Biochemist: What surface does this binder cover? The target is a Sel1 repeat family protein from Marinobacter psychrophilus.

Target sequence: MFCVALSIGATQIAGAADFDKGLAALHSGDYATAFQEFRSLAEQGHTSAQYNLGNRYANGQGVPQDYAEAVTWYRKAAEQGDANAQLNLGYMYAKGQGVPQDYVQAHMWFNLSASQDGKDAAYNRDIAAERMTNQQISESQALARKWVAKNR

Starting minibinder: MSYDKEVEKLEEKAKKAKTAEEYEEAAKQVVKFVPKVNPEGYSTAKNQYDFYVDLGSPAKELKELAKNLVEFLKDLNEELKAAQ

Backbone model:
Amino acid sequence: MFCVALSIGATQIAGAADFDKGLAALHSGDYATAFQEFRSLAEQGHTSAQYNLGNRYANGQGVPQDYAEAVTWYRKAAEQGDANAQLNLGYMYAKGQGVPQDYVQAHMWFNLSASQDGKDAAYNRDIAAERMTNQQISESQALARKWVAKNR
Amino acid sequence: MSYDKEVEKLEEKAKKAKTAEEYEEAAKQVVKFVPKVNPEGYSTAKNQYDFYVDLGSPAKELKELAKNLVEFLKDLNEELKAAQ
């Protein structure tokens, strides 16, 4: 589950390259502006902007739909610990969108997202596990432990 | 602003469902409504819906999907109300 704030009236901040401008543009349906603001911040390493840029590519909002680009940006945010990006990256692996289908990777990213109080991610992890062998589940759990040791 | 009546209708549809097809349709209607409450929630709701449906999930799993999506929508509606 994620928490989303509405930024009513933020569109009056003309010329400011910031995250709130991107959100205001998105909420007003100005996808071109939203894409531009999120891309600028995402390239600078801004985690929430990387997650939002991934959403723009996945849905073709302000940019042609491109699942490979979506995966790229979701991965950047997921590696920085963004639970929503980890959840969406898990879906991309489970569905084979922008990456070859891989339930070991899907389970790992769902598991990492679930560790951040993501109840929906825990259900998705368990659903993926029902389509995996015990060896694959063990491999996935080892990958998650390795990720945690390296990143936190 | 709030979408209390609309959320209640969607919740009742999910609660009255009995078959996989009914749960799937209830979940689909919730996904369609999410962006009216908050556009940022659409990708997550759609991805979850597609994941369960693409797997050919049985009625038990689709019941959980519909329940979780209704809860997600309720949370978004509460956030909208709190922001006013």

Structural biologist: A largely helical face mixing tyrosines, asparagines and basic side chains, which the binder meets mainly through helix 3, with help from helix 4. All structures and binding effects here are computed, not measured. Each step is compared with the reference, the best design so far.

Biochemist: Take D50E+E61T. Binder D50 forms a salt bridge with target K95; E61 contacts target I127 and pairs with R131, but lies near E130. Which way would binding move?

Structural biologist: Upward, by prediction, so this becomes the reference. E50 keeps the bridge, T61 grazes target I127, and binder K46 gains a hydrogen bond to target N59. Less repulsion from target E130 may help, though neither swap is isolated.

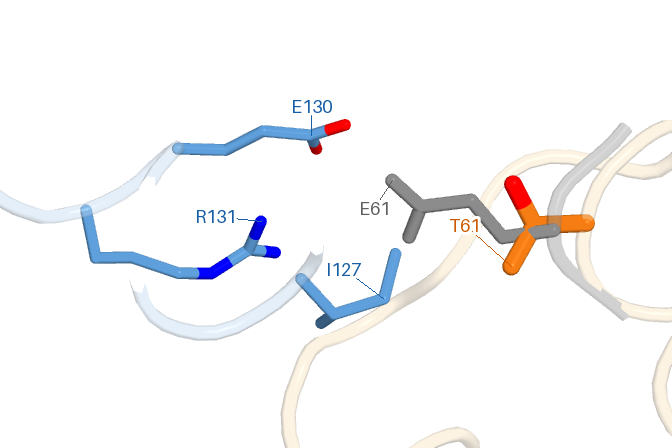
E61T beside target I127, E130 and R131, with the old side chain gray, the new one orange and target residues blue. Throughout, dashed lines are the polar contacts of just the one model drawn; the text counts only contacts that most of the models share.

Biochemist: Binder P39 rests against target H27, and E71 pairs with target K119. Is P39H+E71D worth synthesizing for tighter binding?

Structural biologist: Probably not; predicted binding looks unchanged. H39 meets target L26 and hydrogen-bonds to Y31, while the shorter D71 loses its bridge and binder N47 its bond to target N88. Gains and losses may cancel.

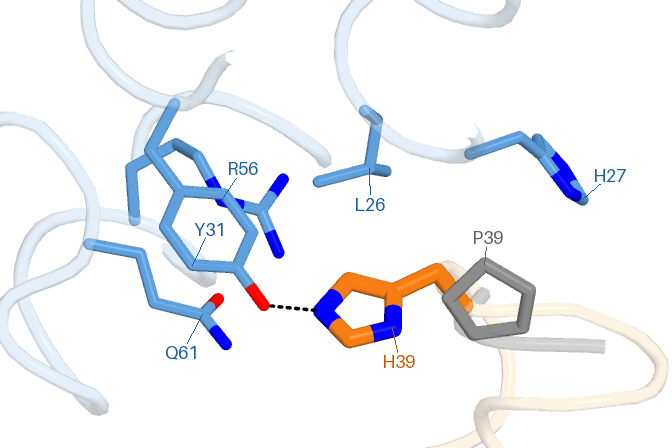
P39H with target L26, H27 and Y31.

Biochemist: True or false: P39T, replacing that proline against target H27, would boost affinity.

Structural biologist: False; predicted affinity falls. T39 meets target L26 instead. Binder E40 gains polar contacts, but K46 leaves target N59 for the like-charged K95, suggesting a less favorable seating of the helix.

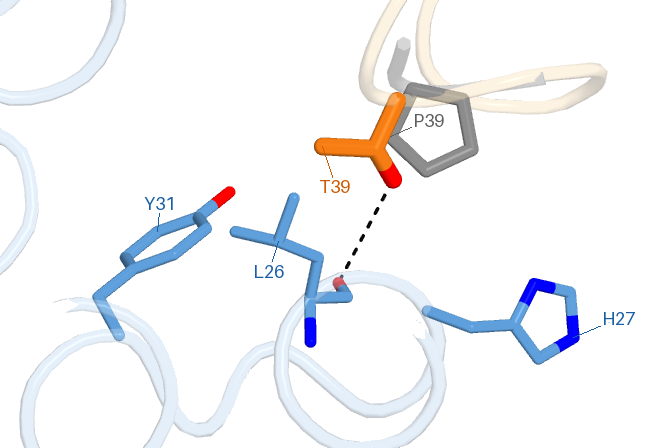
P39T with target L26, H27 and Y31.

Biochemist: Binder E50 pairs with target K95, and F51 nestles among target Y91, A94, N124 and I127. How does E50Q+F51L stack up?

Structural biologist: Far behind the reference in the predictions. Q50 touches target K95 without a charge pair, and L51 reaches only Y91 and N124. Both the lost bridge and the emptier pocket could matter.

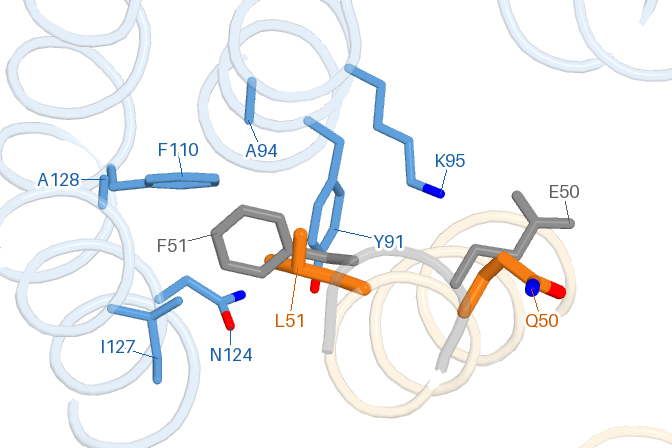
F51L and E50Q with target Y91, A94, K95 and I127.

Biochemist: Binder Y42 brushes target N59, S43 hydrogen-bonds to it and touches N55, and F51 occupies the pocket. Where would Y42K+S43Q+F51L move binding?

Structural biologist: Sharply downward, computationally. No reliable bound arrangement emerges, so contacts cannot explain it. Sharing F51L with the previous step is only suggestive.

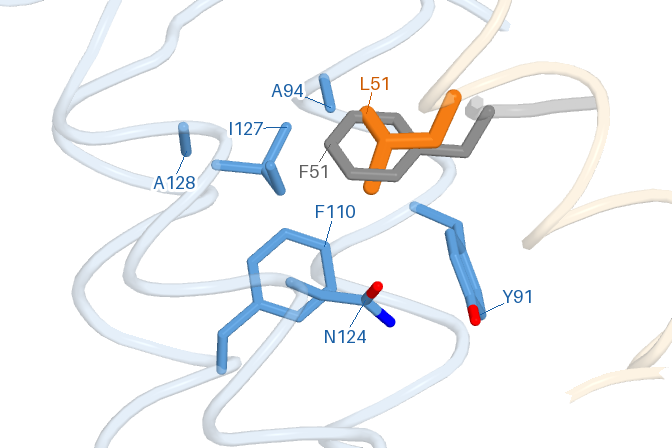
F51L with target Y91, A94, N124 and I127.

Biochemist: Is F51M+L55A worth making? Besides the pocket phenylalanine, it replaces binder L55, which lies against target R131 and bonds to it through the backbone.

Structural biologist: No, it is predicted to bind worse. M51 keeps the pocket contacts and adds target F110, while A55 trades R131 for I127. Losing either the flat ring or the leucine's bulk could be responsible.

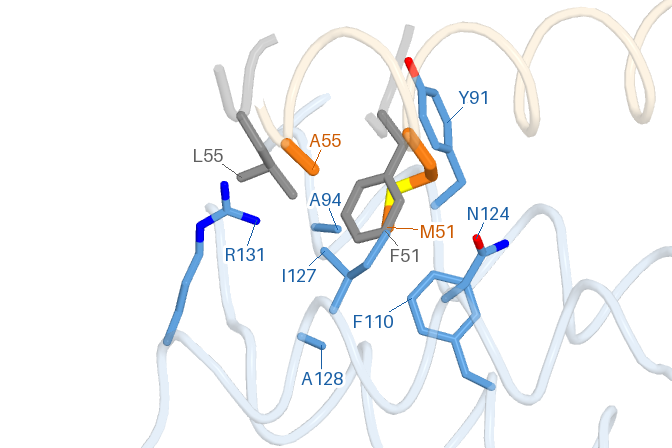
F51M and L55A with target Y91, F110, I127 and R131.

Biochemist: True or false: L55E, replacing the leucine against target R131, would raise affinity.

Structural biologist: False; modelled affinity drops. E55 forms a salt bridge with that arginine, but the backbone bond goes. An exposed charge pair may not repay the cost of shedding water and losing leucine's nonpolar contact.

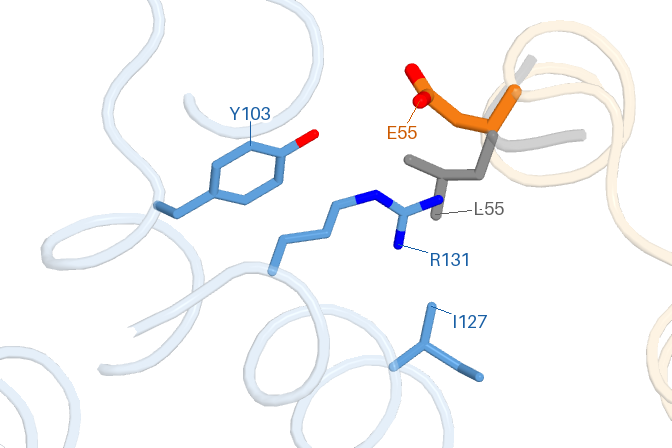
L55E with target Y103, I127 and R131.

Biochemist: How does E50L+F51Y compare, changing the partner of target K95 and the pocket ring together?

Structural biologist: It is predicted far behind. L50 hardly reaches target K95, which pairs with binder D54 instead. The new tyrosine keeps the pocket contacts and bonds to target A128's backbone. Removing the glutamate or burying a hydroxyl could be costly.

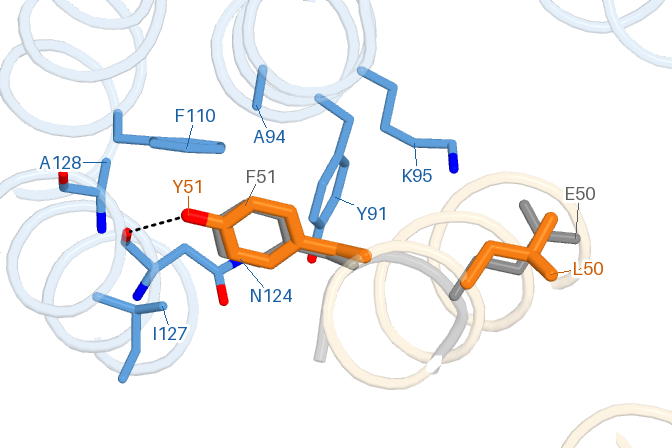
F51Y and E50L with target Y91, K95 and A128.

Biochemist: Binder S43 and K46 hydrogen-bond to target N59, and E64 skims target Y123. Which way would S43A+K46L+E64A move binding?

Structural biologist: Downward in the model. A43 and A64 touch target N55 and Y123 respectively, and L46 finds no lasting partner. Both bonds to target N59 vanish, a plausible cause.

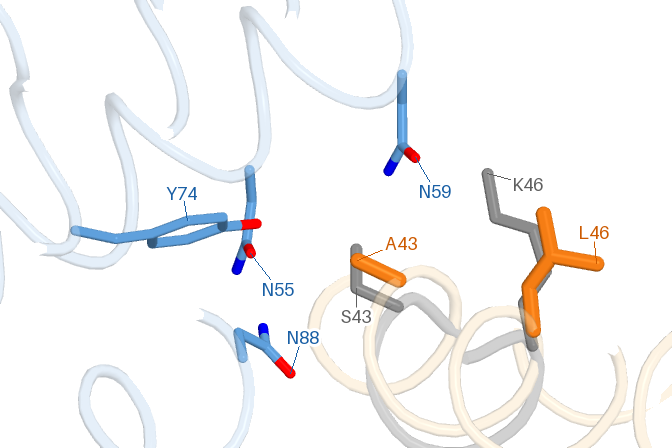
S43A and K46L with target N55 and N59.

Biochemist: Is F51W worth synthesizing? The old ring contacts target Y91, A94, N124 and I127.

Structural biologist: Yes, predicted binding is far better, making this the reference. W51 keeps those neighbors and adds target K95, Y103, F110 and A128, while binder T44 gains contacts with target L87 and N88. The larger indole apparently fills space that phenylalanine leaves empty.

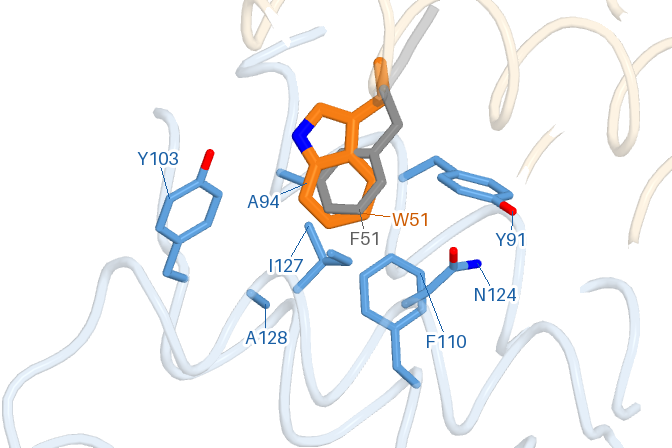
F51W with target Y91, Y103, F110, I127 and A128.

Biochemist: Binder G41 has no stable partner. T44 bonds to target Y51 and N88 and touches L87; Q48 lies against target Y91 and bonds to N124. True or false: G41Y+T44S+Q48F boosts affinity.

Structural biologist: False; computed affinity falls steeply. Y41 grazes target N84, S44 keeps only N88, and F48 meets Y123 and N124. Binder Y52 also loses its bond to target N124. The thinner hydrogen-bond network may be responsible.

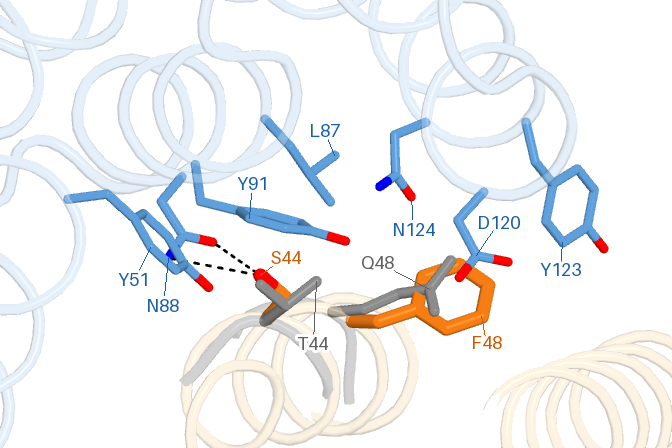
T44S and Q48F with target Y51, L87, N88 and N124.

Biochemist: How does Q48F alone stack up, replacing the glutamine that bonds to target N124?

Structural biologist: Far behind, the model says. The ring contacts target Y91, D120 and N124 but cannot make that bond, and binder N47 loses its bond to target N88. In this setting, added packing seems insufficient compensation.

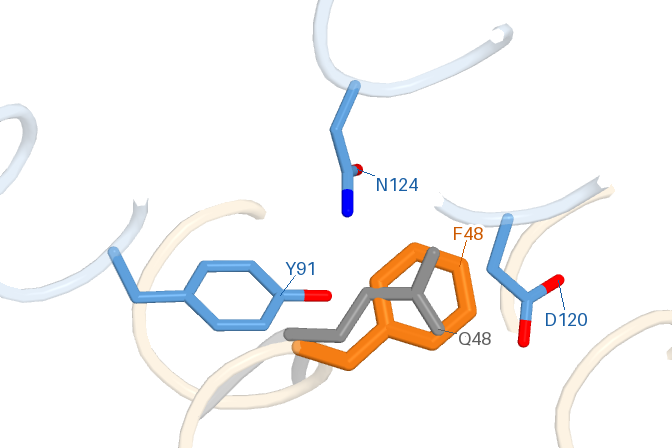
Q48F with target Y91, D120 and N124.

Biochemist: Binder L55 lies against target R131, and E64 against target Y123. Where would L55V+E64L move binding?

Structural biologist: Far downward, by prediction. V55 still contacts target R131, but L64 disengages, and distant binder E40 and T44 lose contacts. Valine's poor fit in helices might contribute, though the cause is unresolved.

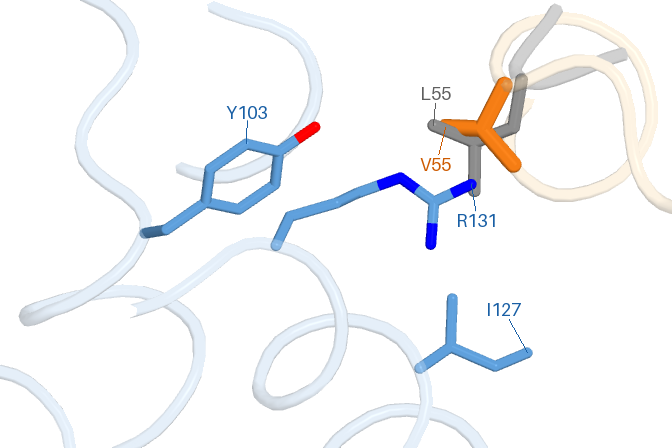
L55V with target Y103, I127 and R131.

Biochemist: Is S43H+L55D worth making? Binder S43 now bonds to target N55 and N59, and L55 meets R131.

Structural biologist: No, predicted binding is far worse, with no dependable docked structure to interpret. Histidine might crowd the serine's site, and aspartate is a poor helix former.

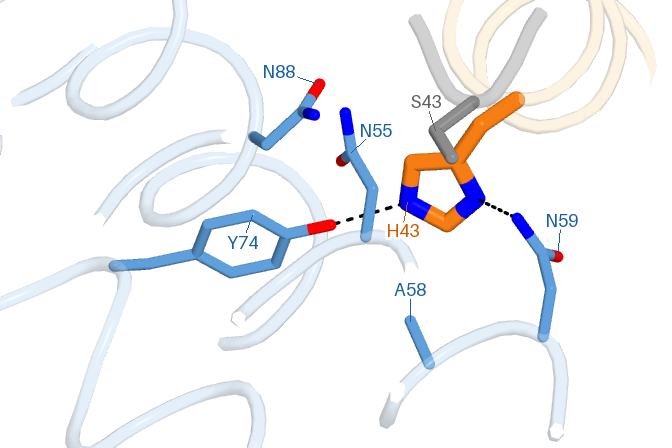
S43H with target N55, N59 and N88.

Biochemist: Binder T61 only brushes target Y123 and I127. True or false: T61F would raise affinity.

Structural biologist: False; expected affinity drops sharply. F61 presses against target I127 and E130, while binder T44 loses target L87 and Y52 loses target Y123. The bulky ring may push the binder out of register.

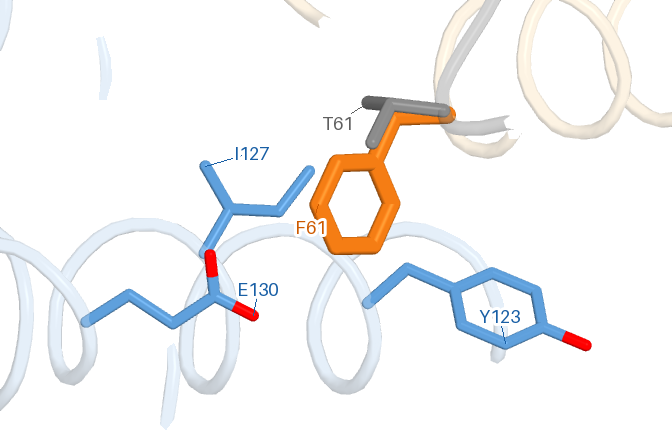
T61F with target Y123, I127 and E130.

Biochemist: Binder N47 bonds to target N88 and K95, Q48 to N124, and both touch Y91. How does N47G+Q48F compare?

Structural biologist: Far behind in the predictions. F48 reaches target L87 and F110 besides Y91 and N124, but G47 scarcely meets Y91. Both positions lose their hydrogen bonds, and glycine may loosen the helix.

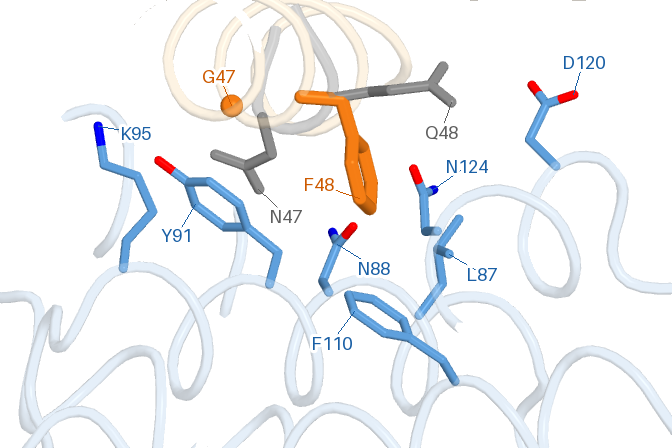
Q48F and N47G with target N88, Y91, K95 and N124.

Biochemist: Which way would S43G move binding, given the serine's bonds to target N55 and N59?

Structural biologist: Downward, as modelled. G43 merely grazes target N59, and binder E40 loses its backbone bond to target Y51. The small hydroxyl probably suits these amides, and glycine also adds flexibility.

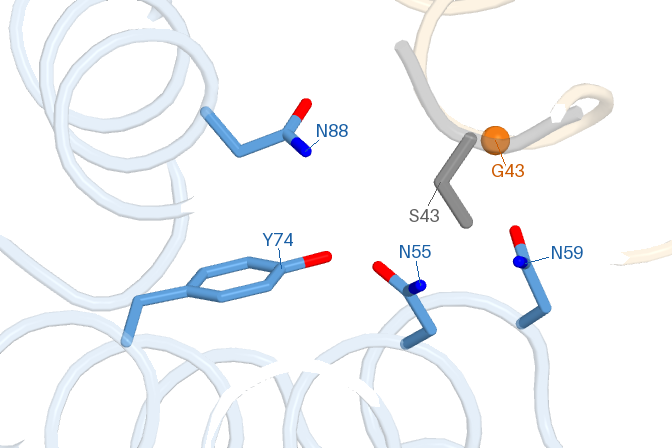
S43G with target N55 and N59.

Biochemist: Binder G41 lacks a partner, Q48 contacts target Y91 and N124, and N68 touches target D120. Is G41Y+Q48F+N68R worth synthesizing?

Structural biologist: Yes, predicted binding improves, and it becomes the reference. Y41 skims target Y51 and N84, and F48 contacts Y91, D120, Y123 and N124. R68 pairs with target D120 and lies against Y123, while binder F72 and D75 engage target K119. Q48F fares badly elsewhere, so this firmer helix 4 contact may accommodate or outweigh it, but no swap earns sole credit.

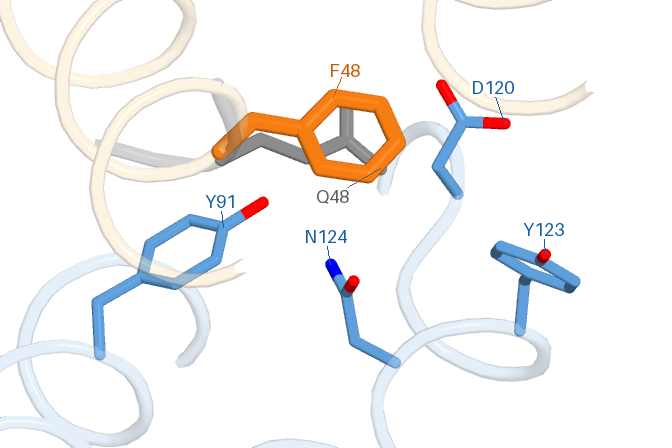
Q48F with target Y91, D120, Y123 and N124.

Biochemist: Binder Y41 skims target Y51 and N84; Y52 touches target Y123 and I127 and bonds to N124. True or false: Y41L+Y52S boosts affinity.

Structural biologist: False; predicted affinity stays about level, and the reference stands. L41 makes the same glancing contacts, while S52 disengages. The contacts don't explain why that loss costs so little.

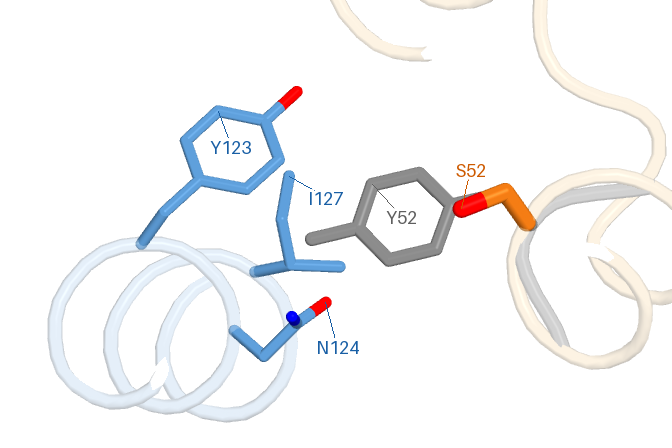
Y52S with target Y123, N124 and I127.

Biochemist: Which design comes out best overall?

Structural biologist: The one carrying G41Y+Q48F+D50E+F51W+E61T+N68R. It is predicted to bind far better than the start, with a confidently modelled interface.

Final sequence: MSYDKEVEKLEEKAKKAKTAEEYEEAAKQVVKFVPKVNPEYYSTAKNFYEWYVDLGSPAKTLKELAKRLVEFLKDLNEELKAAQ

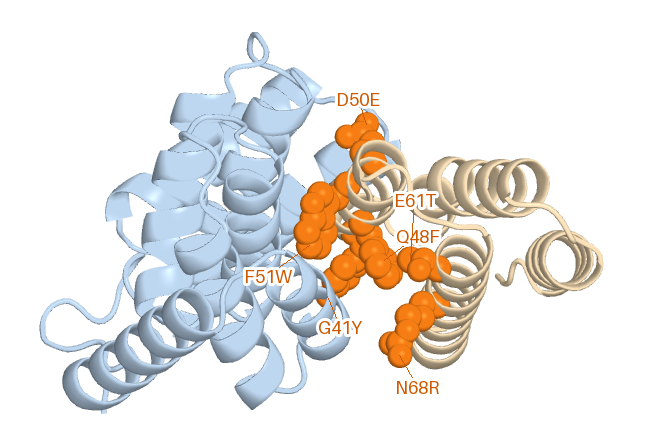
The whole final complex, with the target pale blue, the binder pale orange and side chains that differ from the start as orange spheres.

Biochemist: So what does this target want from a binder?

Structural biologist: The predictions favor tryptophan at binder position 51, filling the pocket around target Y91, Y103, F110 and I127. They favor polar binder residues S43, T44, K46 and N47 along the asparagine-rich stretch, an acid at 50 for target K95, leucine at 55 against target R131, and proline or perhaps histidine at 39. On helix 4, they favor a small neutral residue at 61, with R68 and D75 pairing with target D120 and K119.

Phenylalanine at binder position 48 succeeds only alongside Y41 and R68; otherwise the predictions prefer glutamine. Positions 41 and 52 look more tolerant. The modelled results argue against shrinking the pocket residue, stripping hydrogen bonds from helix 3, adding bulk at 43 or 61, and placing an acid at 55 just because an arginine is nearby.